Edits to a minibinder against a BOD1/SHG1 domain-containing protein

The target was a BOD1/SHG1 domain-containing protein from Gnathostomata.

Target sequence: VAETAGMAGLPPGDPQMVAMIVNHLKTQGLFDQFRRDCLADVDTKPAYLHLRQRVDNFVSNHLSNHTWSPQLNKNQLRNSIRQLVLQSGMLEQGVDRIVAQVVDPKIHHIFRPQVERVVRQFLSPGSHMEEEEVASLSETDQESSANWNQ

Starting binder sequence: MSLVDKILERLFKFRSIDGSDSILAKLAKEYYKKAKKAKKKGKKKELLTLEIYVGLLDKDLEKELEKDDDDD

In silico complex, binder last:
């Protein structure tokens, strides 16, 4: 793949190596722990509180335009408000802001270093998952790897 | 693009890890708790408003809230 050839002469992981490391991160529980950590912080962030306020304001304003009565068709009103909220995009915009406040910083500061450590373990000469290490003396893949300072 | 960048991109494609459903479900649970309280107190107008909030955010919680109507 062209992207493997563009990586500063490193023996870049092919899509299979990416998939293996992704699967390892999922089965090892690092990814699930990261998700739990992110969700635990969501309800304290300004973007979450703002989304709650926007939803409250929108629904309350819409309901104030309707006269409450026992004959009110609850399902029709609910569907009407749902369509307006979906058309507004406020839920999608709010989730995007929450992700930016919670998830993106944790990716940079917490999860990326963990992924970098796992990648280094997979690229270790003694632990490399590629079979080409047996053919390290004169094989095509080995010559590409030899261009690395390994 | 580095190998680490490719791994992160695969894991967070379409923001699936944080899932818009998971964040909205967390918000929906807050309204759900208020709706159950309002239902026990017989506050029908407040309950309608809270049911609308829950239904906007999490259809499964809306169904759970409606199951409890039988015993008001």
């Amino acid at each position: 793949v062209a992207e493997t050839a563009g990586m500063a002469g490193l023996p870049p992981g092919d899509p299979q190596m990416v998939a293996m490391i992704v699967n390892h991160l999922k089965t090892q529980g690092l990814f699930d722990q990261f998700r739990r950590d992110c969700l635990a912080d969501v309800d304290t962030k300004p973007a979450y509180l703002h989304l709650r306020q926007r939803v409250d304001n929108f629904v309350s304003n819409h309901l104030s335009n309707h006269t409450w009565s026992p004959q009110l068709n609850k399902n029709q009103l609910r569907n009407s408000i749902r369509q307006l909220v979906l058309q507004s995009g406020m839920l999608e915009q709010g989730v995007d802001r929450i992700v930016a406040q919670v998830v993106d910083p944790k990716i940079h500061h917490i999860f990326r270093p963990q992924v970098e450590r796992v990648v280094r373990q997979f690229l270790s000469p003694g632990s490399h998952m590629e079979e080409e290490e047996v053919a390290s003396l004169s094989e095509t893949d080995q010559e590409s790897s030899a261009n690395w300072n390994q | 693009m580095s190998l680490v960048d490719k791994i992160l991109e695969r894991l967070f494609k379409f923001r699936s890890i944080d899932g818009s459903d998971s964040i909205l479900a967390k918000l929906a649970k807050e309204y759900y708790k208020k709706a159950k309280k309002a239902k026990k107190k017989g506050k029908k107008k407040e309950l309608l408003t809270l049911e609308i909030y829950v239904g906007l955010l999490d259809k499964d919680l809306e169904k759970e809230l409606e199951k409890d109507d039988d015993d008001d």

All structures and outcomes described here were predicted by a structural model and have not been verified by measurement.

Design 1 introduced Lys26Gln/Leu56Pro/Lys59Leu into the starting binder, which served as the reference (the best design so far). Lys26 had hydrogen-bonded to the backbone of target Leu39, Leu56 had rested on target Ile81, Arg82 and Val85, and Lys59 had lain near the like charge of that arginine. As modeled, the edits appeared to impair binding severely, and no reliable pose emerged. Proline may have disrupted binder helix 3, although its effect was not isolated.

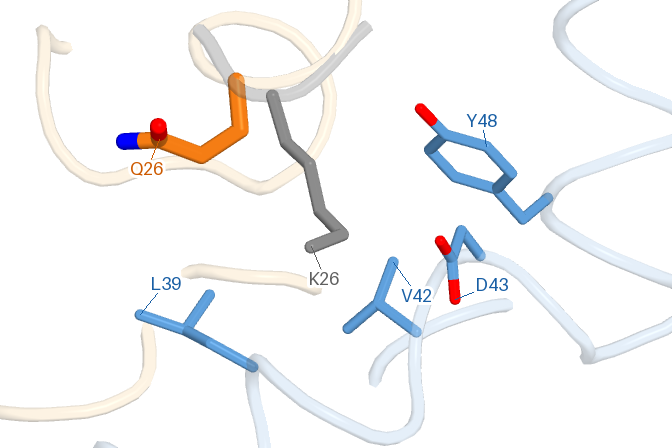
Lys26Gln overlaid on the starting pose near target Leu39, Val42 and Asp43, with the old side chain gray, the new one orange and target residues blue. These views use one predicted model apiece and draw its polar contacts as dashes; the text goes by what most predictions agree on, which may be fewer bonds.

Design 2 carried Leu11Tyr/Ile23Met/Lys45Leu. Leu11 in helix 1 had contacted target Val22, Lys26, Phe31 and Phe111, Ile23 in helix 2 had met target Val42, Val95 and Ile98, and Lys45 in helix 3 had touched target Trp68. Versus the reference, this design was predicted to bind far worse. It could not be placed confidently, and the loss could not be assigned to any one edit.

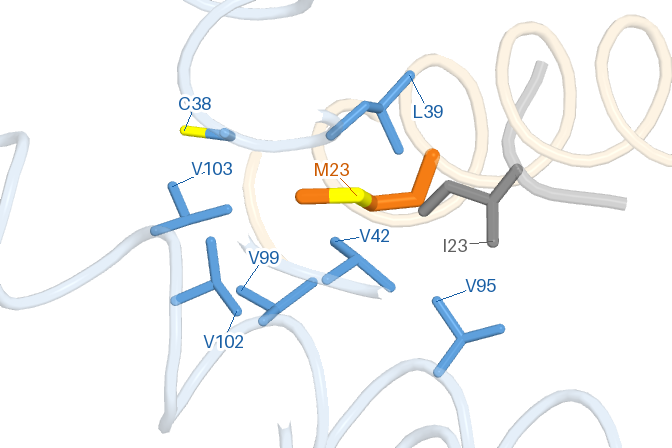
Ile23Met among target Cys38, Leu39, Val42 and Val95.

Design 3 carried Ile23Met alone, replacing the isoleucine that lay against target Val42, Val95 and Ile98. For this variant, the computed strength of binding shrank sharply. No dependable pose was found. Since methionine is also nonpolar, this hydrophobic patch probably favored the compact, branched shape of isoleucine over a longer, flexible chain.

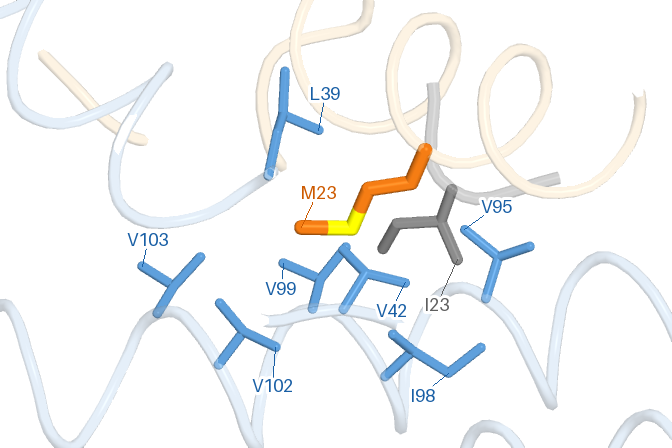
Ile23Met with target Val42, Val95, Ile98 and Val99.

Design 4 introduced Leu8Phe in helix 1, where leucine had touched target Ile107, Phe111 and Arg112. The edit was expected to weaken the complex. Phenylalanine kept those partners and reached target Val115, but among other shifts, binder Val4 lost that same valine and binder Ser20 lost target Val95. The larger ring may have disturbed the packing around it.

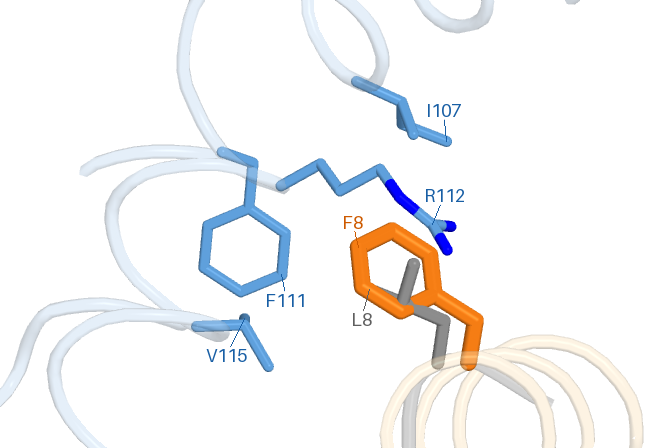
Leu8Phe beside target Ile107, Phe111, Arg112 and Val115.

Design 5 carried Glu30Gly in helix 2. The glutamate had leaned on and hydrogen-bonded to target Tyr48 and formed a salt bridge with target Arg52. In the model, the edit appeared to impair binding, and the pose was uncertain. Glycine could supply none of these side-chain interactions and may also have loosened the helix.

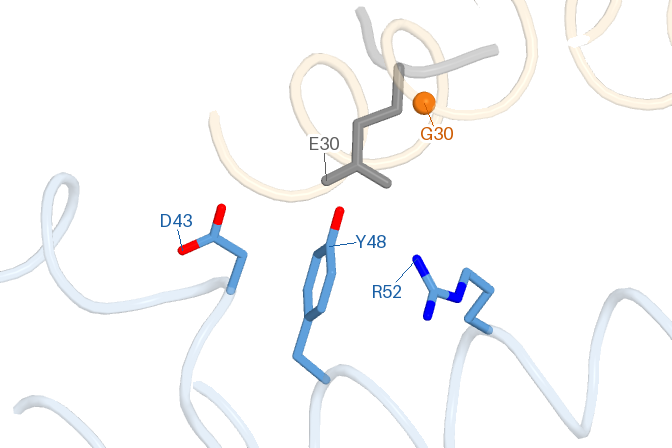
Glu30Gly near target Asp43, Tyr48 and Arg52.

Design 6 combined Leu48Ile/Glu51Val/Leu57Val in helix 3. Leu48 had lain against target Lys74, Glu51 had formed a salt bridge with that lysine, and Leu57 had touched target Leu91. Compared with the reference, the design was predicted to bind worse and gave no trustworthy pose. Loss of the charge pair and the modest helix propensity of beta-branched residues were both plausible causes.

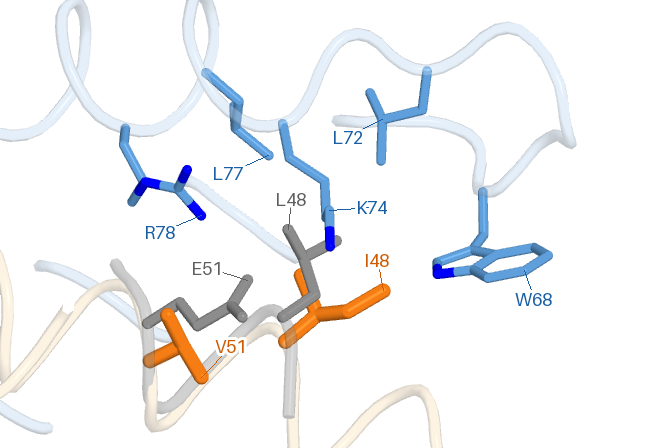
Leu48Ile/Glu51Val near target Trp68, Lys74 and Arg78.

Design 7 introduced Asp5Leu in helix 1, where aspartate had formed a salt bridge with target Arg112. The predicted strength of binding fell for this variant. Its contacts could not be established, but leucine cannot pair with the charge of arginine, which suggested that the salt bridge mattered.

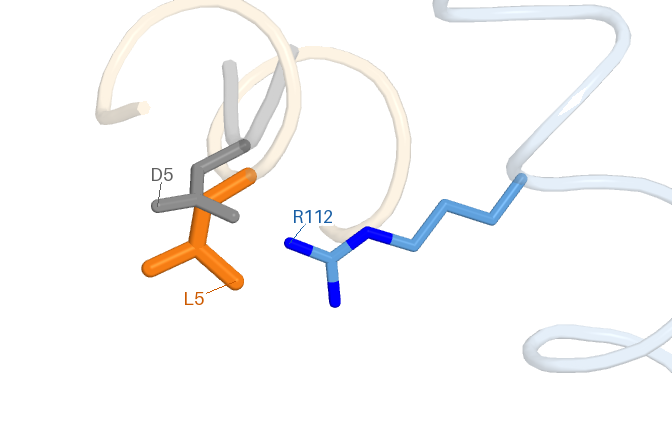
Asp5Leu beside target Arg112.

Design 8 carried Glu30Lys, reversing the charge of the residue that engaged target Tyr48 and Arg52. This edit was expected to weaken the complex, and no clear binding arrangement emerged. Lysine presumably forfeited the salt bridge and may have been repelled by the arginine.

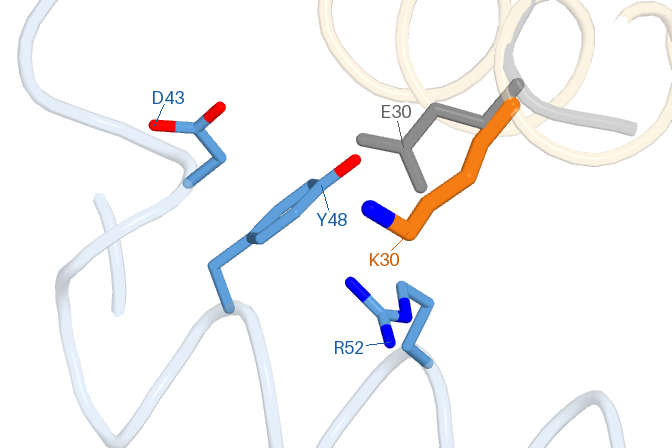
Glu30Lys near target Asp43, Tyr48 and Arg52.

Design 9 carried Glu30Met, placing an uncharged chain where glutamate had bonded to target Tyr48 and Arg52. When modeled, it appeared to impair binding. Methionine only rested against the arginine, and the backbone of binder Leu27 also lost its hydrogen bond to target Tyr48, although new hydrogen bonds formed elsewhere. Together with the glycine and lysine results, this suggested that the position depended on its carboxylate.

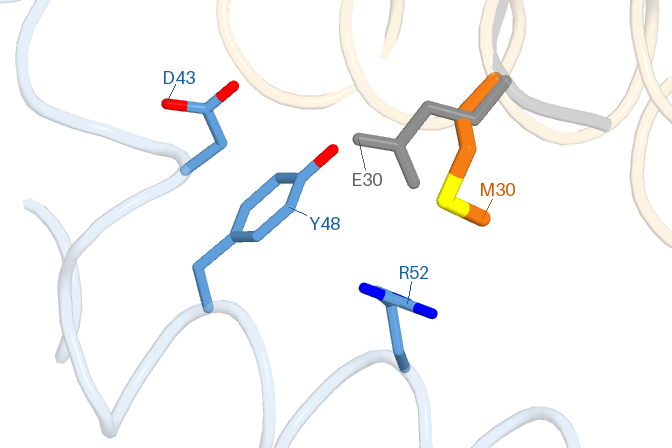
Glu30Met near target Asp43, Tyr48 and Arg52.

Design 10 introduced Lys26Thr in helix 2. Lysine had stretched along target Val42 and Asp43 and hydrogen-bonded to the backbone of target Leu39. Versus the reference, predicted binding was worse, with no reliable placement. Threonine was probably too short to reproduce those contacts.

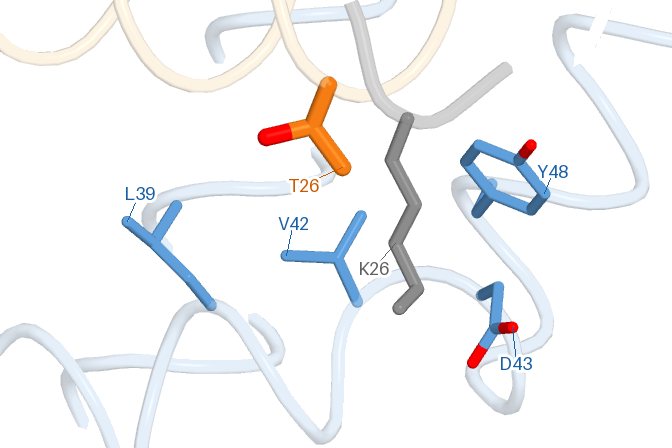
Lys26Thr with target Leu39, Val42, Asp43 and Tyr48.

Design 11 combined Asp5Tyr/Lys45Ile/Tyr53Asp. Asp5 had paired with target Arg112, and Lys45 had touched target Trp68. Tyr53 in helix 3 had covered target Val55, Asp56 and Val59, with hydrogen bonds to target Ser60 and the Asp56 backbone. The computed strength of binding dropped greatly, and the pose was unresolved. Placing an acid beside target Asp56 while removing the Arg112 salt bridge offered a likely explanation, but the edits were not separated.

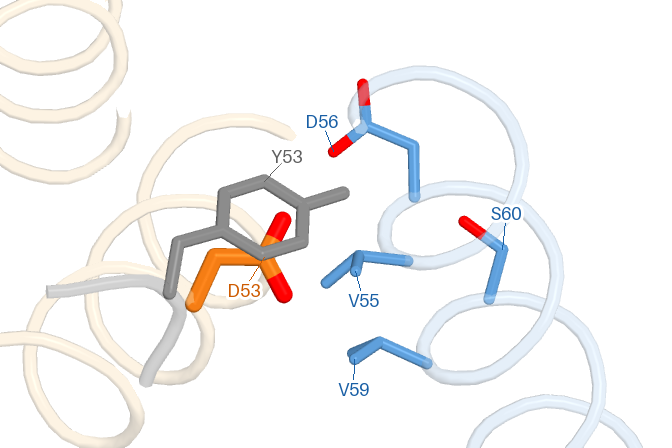
Tyr53Asp beside target Val55, Asp56, Val59 and Ser60.

Design 12 introduced Leu56Ile in helix 3, where leucine had contacted target Ile81, Arg82 and Val85. The edit was expected to strengthen the complex, and this design became the reference. Isoleucine kept those partners and added a hydrogen bond from its backbone to target Arg82. Binder Lys6 gained one to the backbone of target Gly13, while some packing, notably on target Leu63, was lost. The altered branching may have seated the helix more favorably while preserving its hydrophobic face.

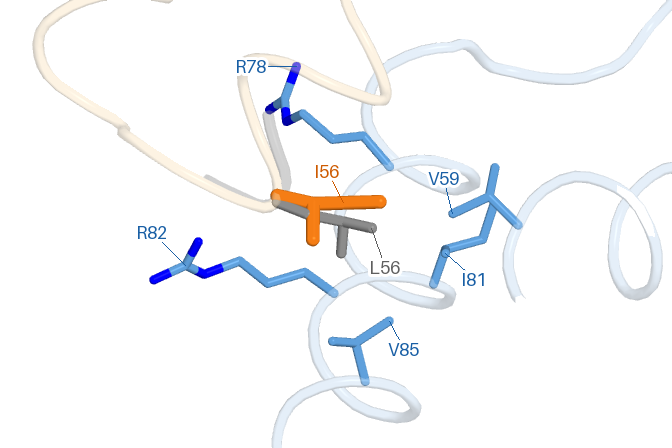
Leu56Ile against target Ile81, Arg82 and Val85.

Design 13 added Gly19Ile in helix 2, where glycine had made no consistent contact with the target. As modeled, the edit appeared to enhance binding, and it joined Leu56Ile in the reference. Isoleucine reached target Val103. The gain probably came from burying more nonpolar surface, and replacing glycine may also have steadied the helix.

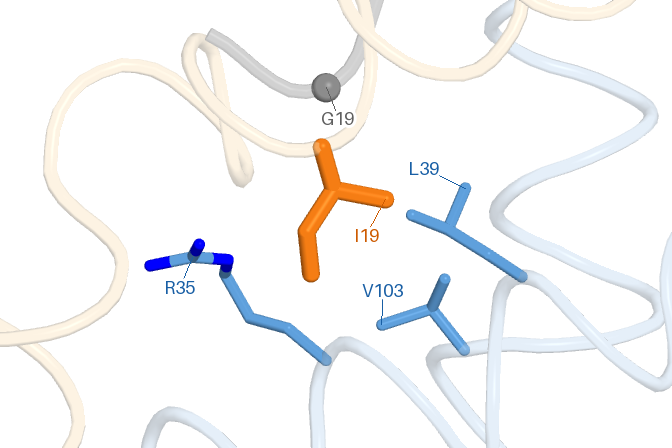
Gly19Ile near target Arg35, Leu39 and Val103.

Design 14 added Ser20Asn in helix 2, where serine had only grazed target Val95. Relative to the reference, the design was predicted to bind about equally well, and the edit was not kept. Asparagine made fuller contact with the valine, but a polar amide probably gained little against a nonpolar side chain.

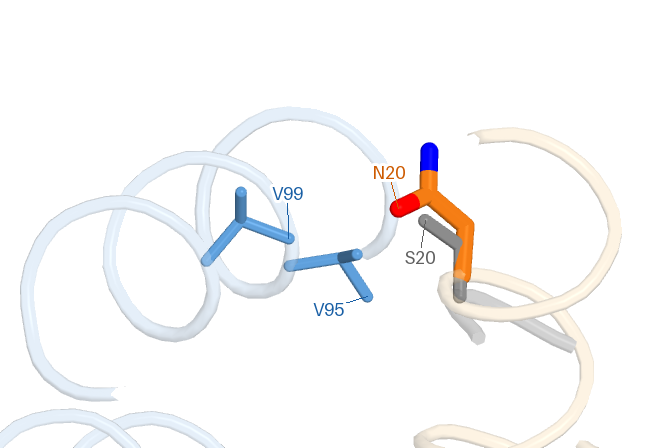
Ser20Asn beside target Val95 and Val99.

Design 15 added Leu27Ala in helix 2, where leucine had lain against target Tyr48 and Arg52. For this variant, the predicted strength of binding declined. Alanine still touched both, and its backbone hydrogen-bonded to the tyrosine. Binder Lys26 gained a salt bridge with target Asp43, whereas binder Tyr31 lost its hydrogen bond to target Asp56. These mixed changes did not clearly explain the result, though a methyl group probably filled the site less well.

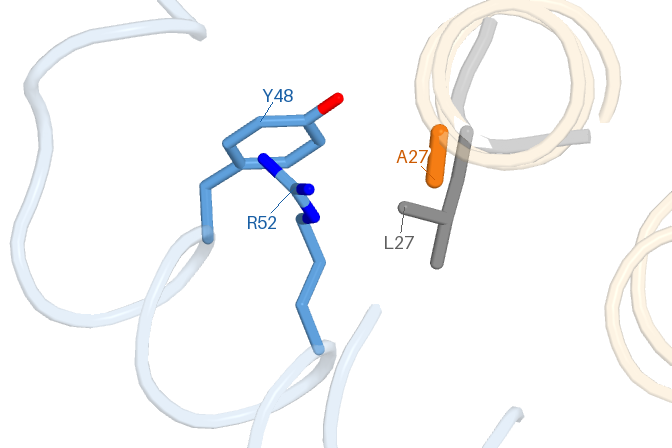
Leu27Ala against target Tyr48 and Arg52.

Design 16 added Leu3Ile in helix 1, where leucine had touched target Met17 and Val119. The edit was expected to leave the strength of the complex essentially unchanged and was not carried forward. Isoleucine kept target Met17 but lost Val119, while binder Ile7 picked up target Val22. These small changes may have offset each other.

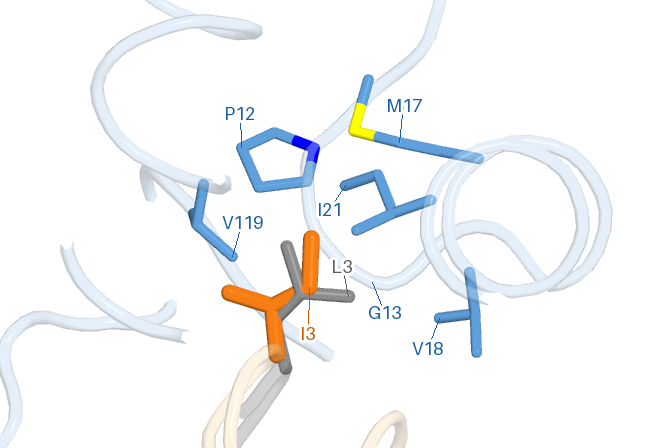
Leu3Ile near target Met17, Val18, Ile21 and Val119.

Design 17 added Lys45Glu/Leu48Phe/Tyr53Lys in helix 3. Lys45 had touched target Trp68, Leu48 had met target Trp68 and Lys74, and Tyr53 had engaged target Val55, Asp56, Val59 and Ser60. In the model, the combination appeared to enhance binding, and it became the reference. Glu45 stayed on target Trp68, and Phe48 kept the leucine's partners while extending to target Leu72 and Leu77. Lys53 touched target Val59 and formed a salt bridge with target Asp56, and binder Tyr31 took up contact with target Val55. Broader aromatic packing and the new charge pair were both plausible contributors, but no edit could be credited alone.

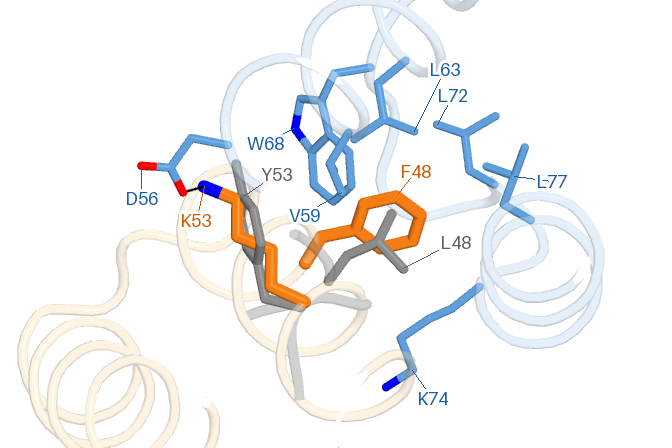
Tyr53Lys and Leu48Phe with target Asp56, Val59, Trp68, Leu72, Lys74 and Leu77.

Design 17 was the best overall. It carried Gly19Ile/Lys45Glu/Leu48Phe/Tyr53Lys/Leu56Ile, had a confidently modeled interface and was predicted to bind far better than the starting binder.

Final binder sequence: MSLVDKILERLFKFRSIDISDSILAKLAKEYYKKAKKAKKKGKKEELFTLEIKVGILDKDLEKELEKDDDDD

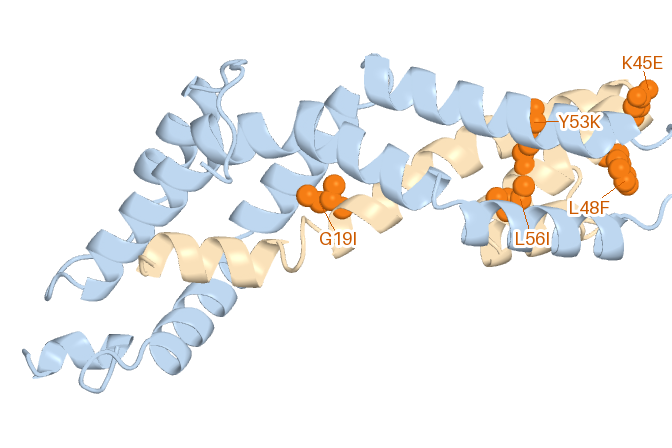
The final complex, with the target pale blue, the binder pale orange and side chains that differ from the start as orange spheres.

Overall, the predictions favored closely fitted nonpolar side chains flanked by charges complementary to the target. On binder helix 1, Val4, Ile7, Leu8, Leu11 and Phe12 covered the surface around target Phe31, Ile107, Phe111 and Val115. On helix 2, the predictions preferred isoleucine at position 23 against target Val95 and Ile98, and leucine at 27 against target Tyr48 and Arg52. They also preferred isoleucine to glycine at 19, although its partner had shifted from target Val103 to Arg35 in the final model. On helix 3, they favored isoleucine at 56 against target Ile81 and Arg82 and, as a set, Glu45, Phe48 near target Trp68 and Leu77, and Lys53 facing target Asp56.

Acidic residues were favored opposite the target's basic side chains, most clearly Asp5 at target Arg112 and Glu30 at target Arg52. Binder Glu51, Glu62 and Glu66 made similar pairs with target Lys74 or Arg78 but were not tested singly. The predictions disfavored removing the acid at binder position 5 or 30, shortening Lys26 or Leu27, and placing phenylalanine at 8 or methionine at 23. Proline at 56 and aspartate at 53 were suspect, though seen only alongside other edits, while conservative edits at 3 and 20 made little predicted difference.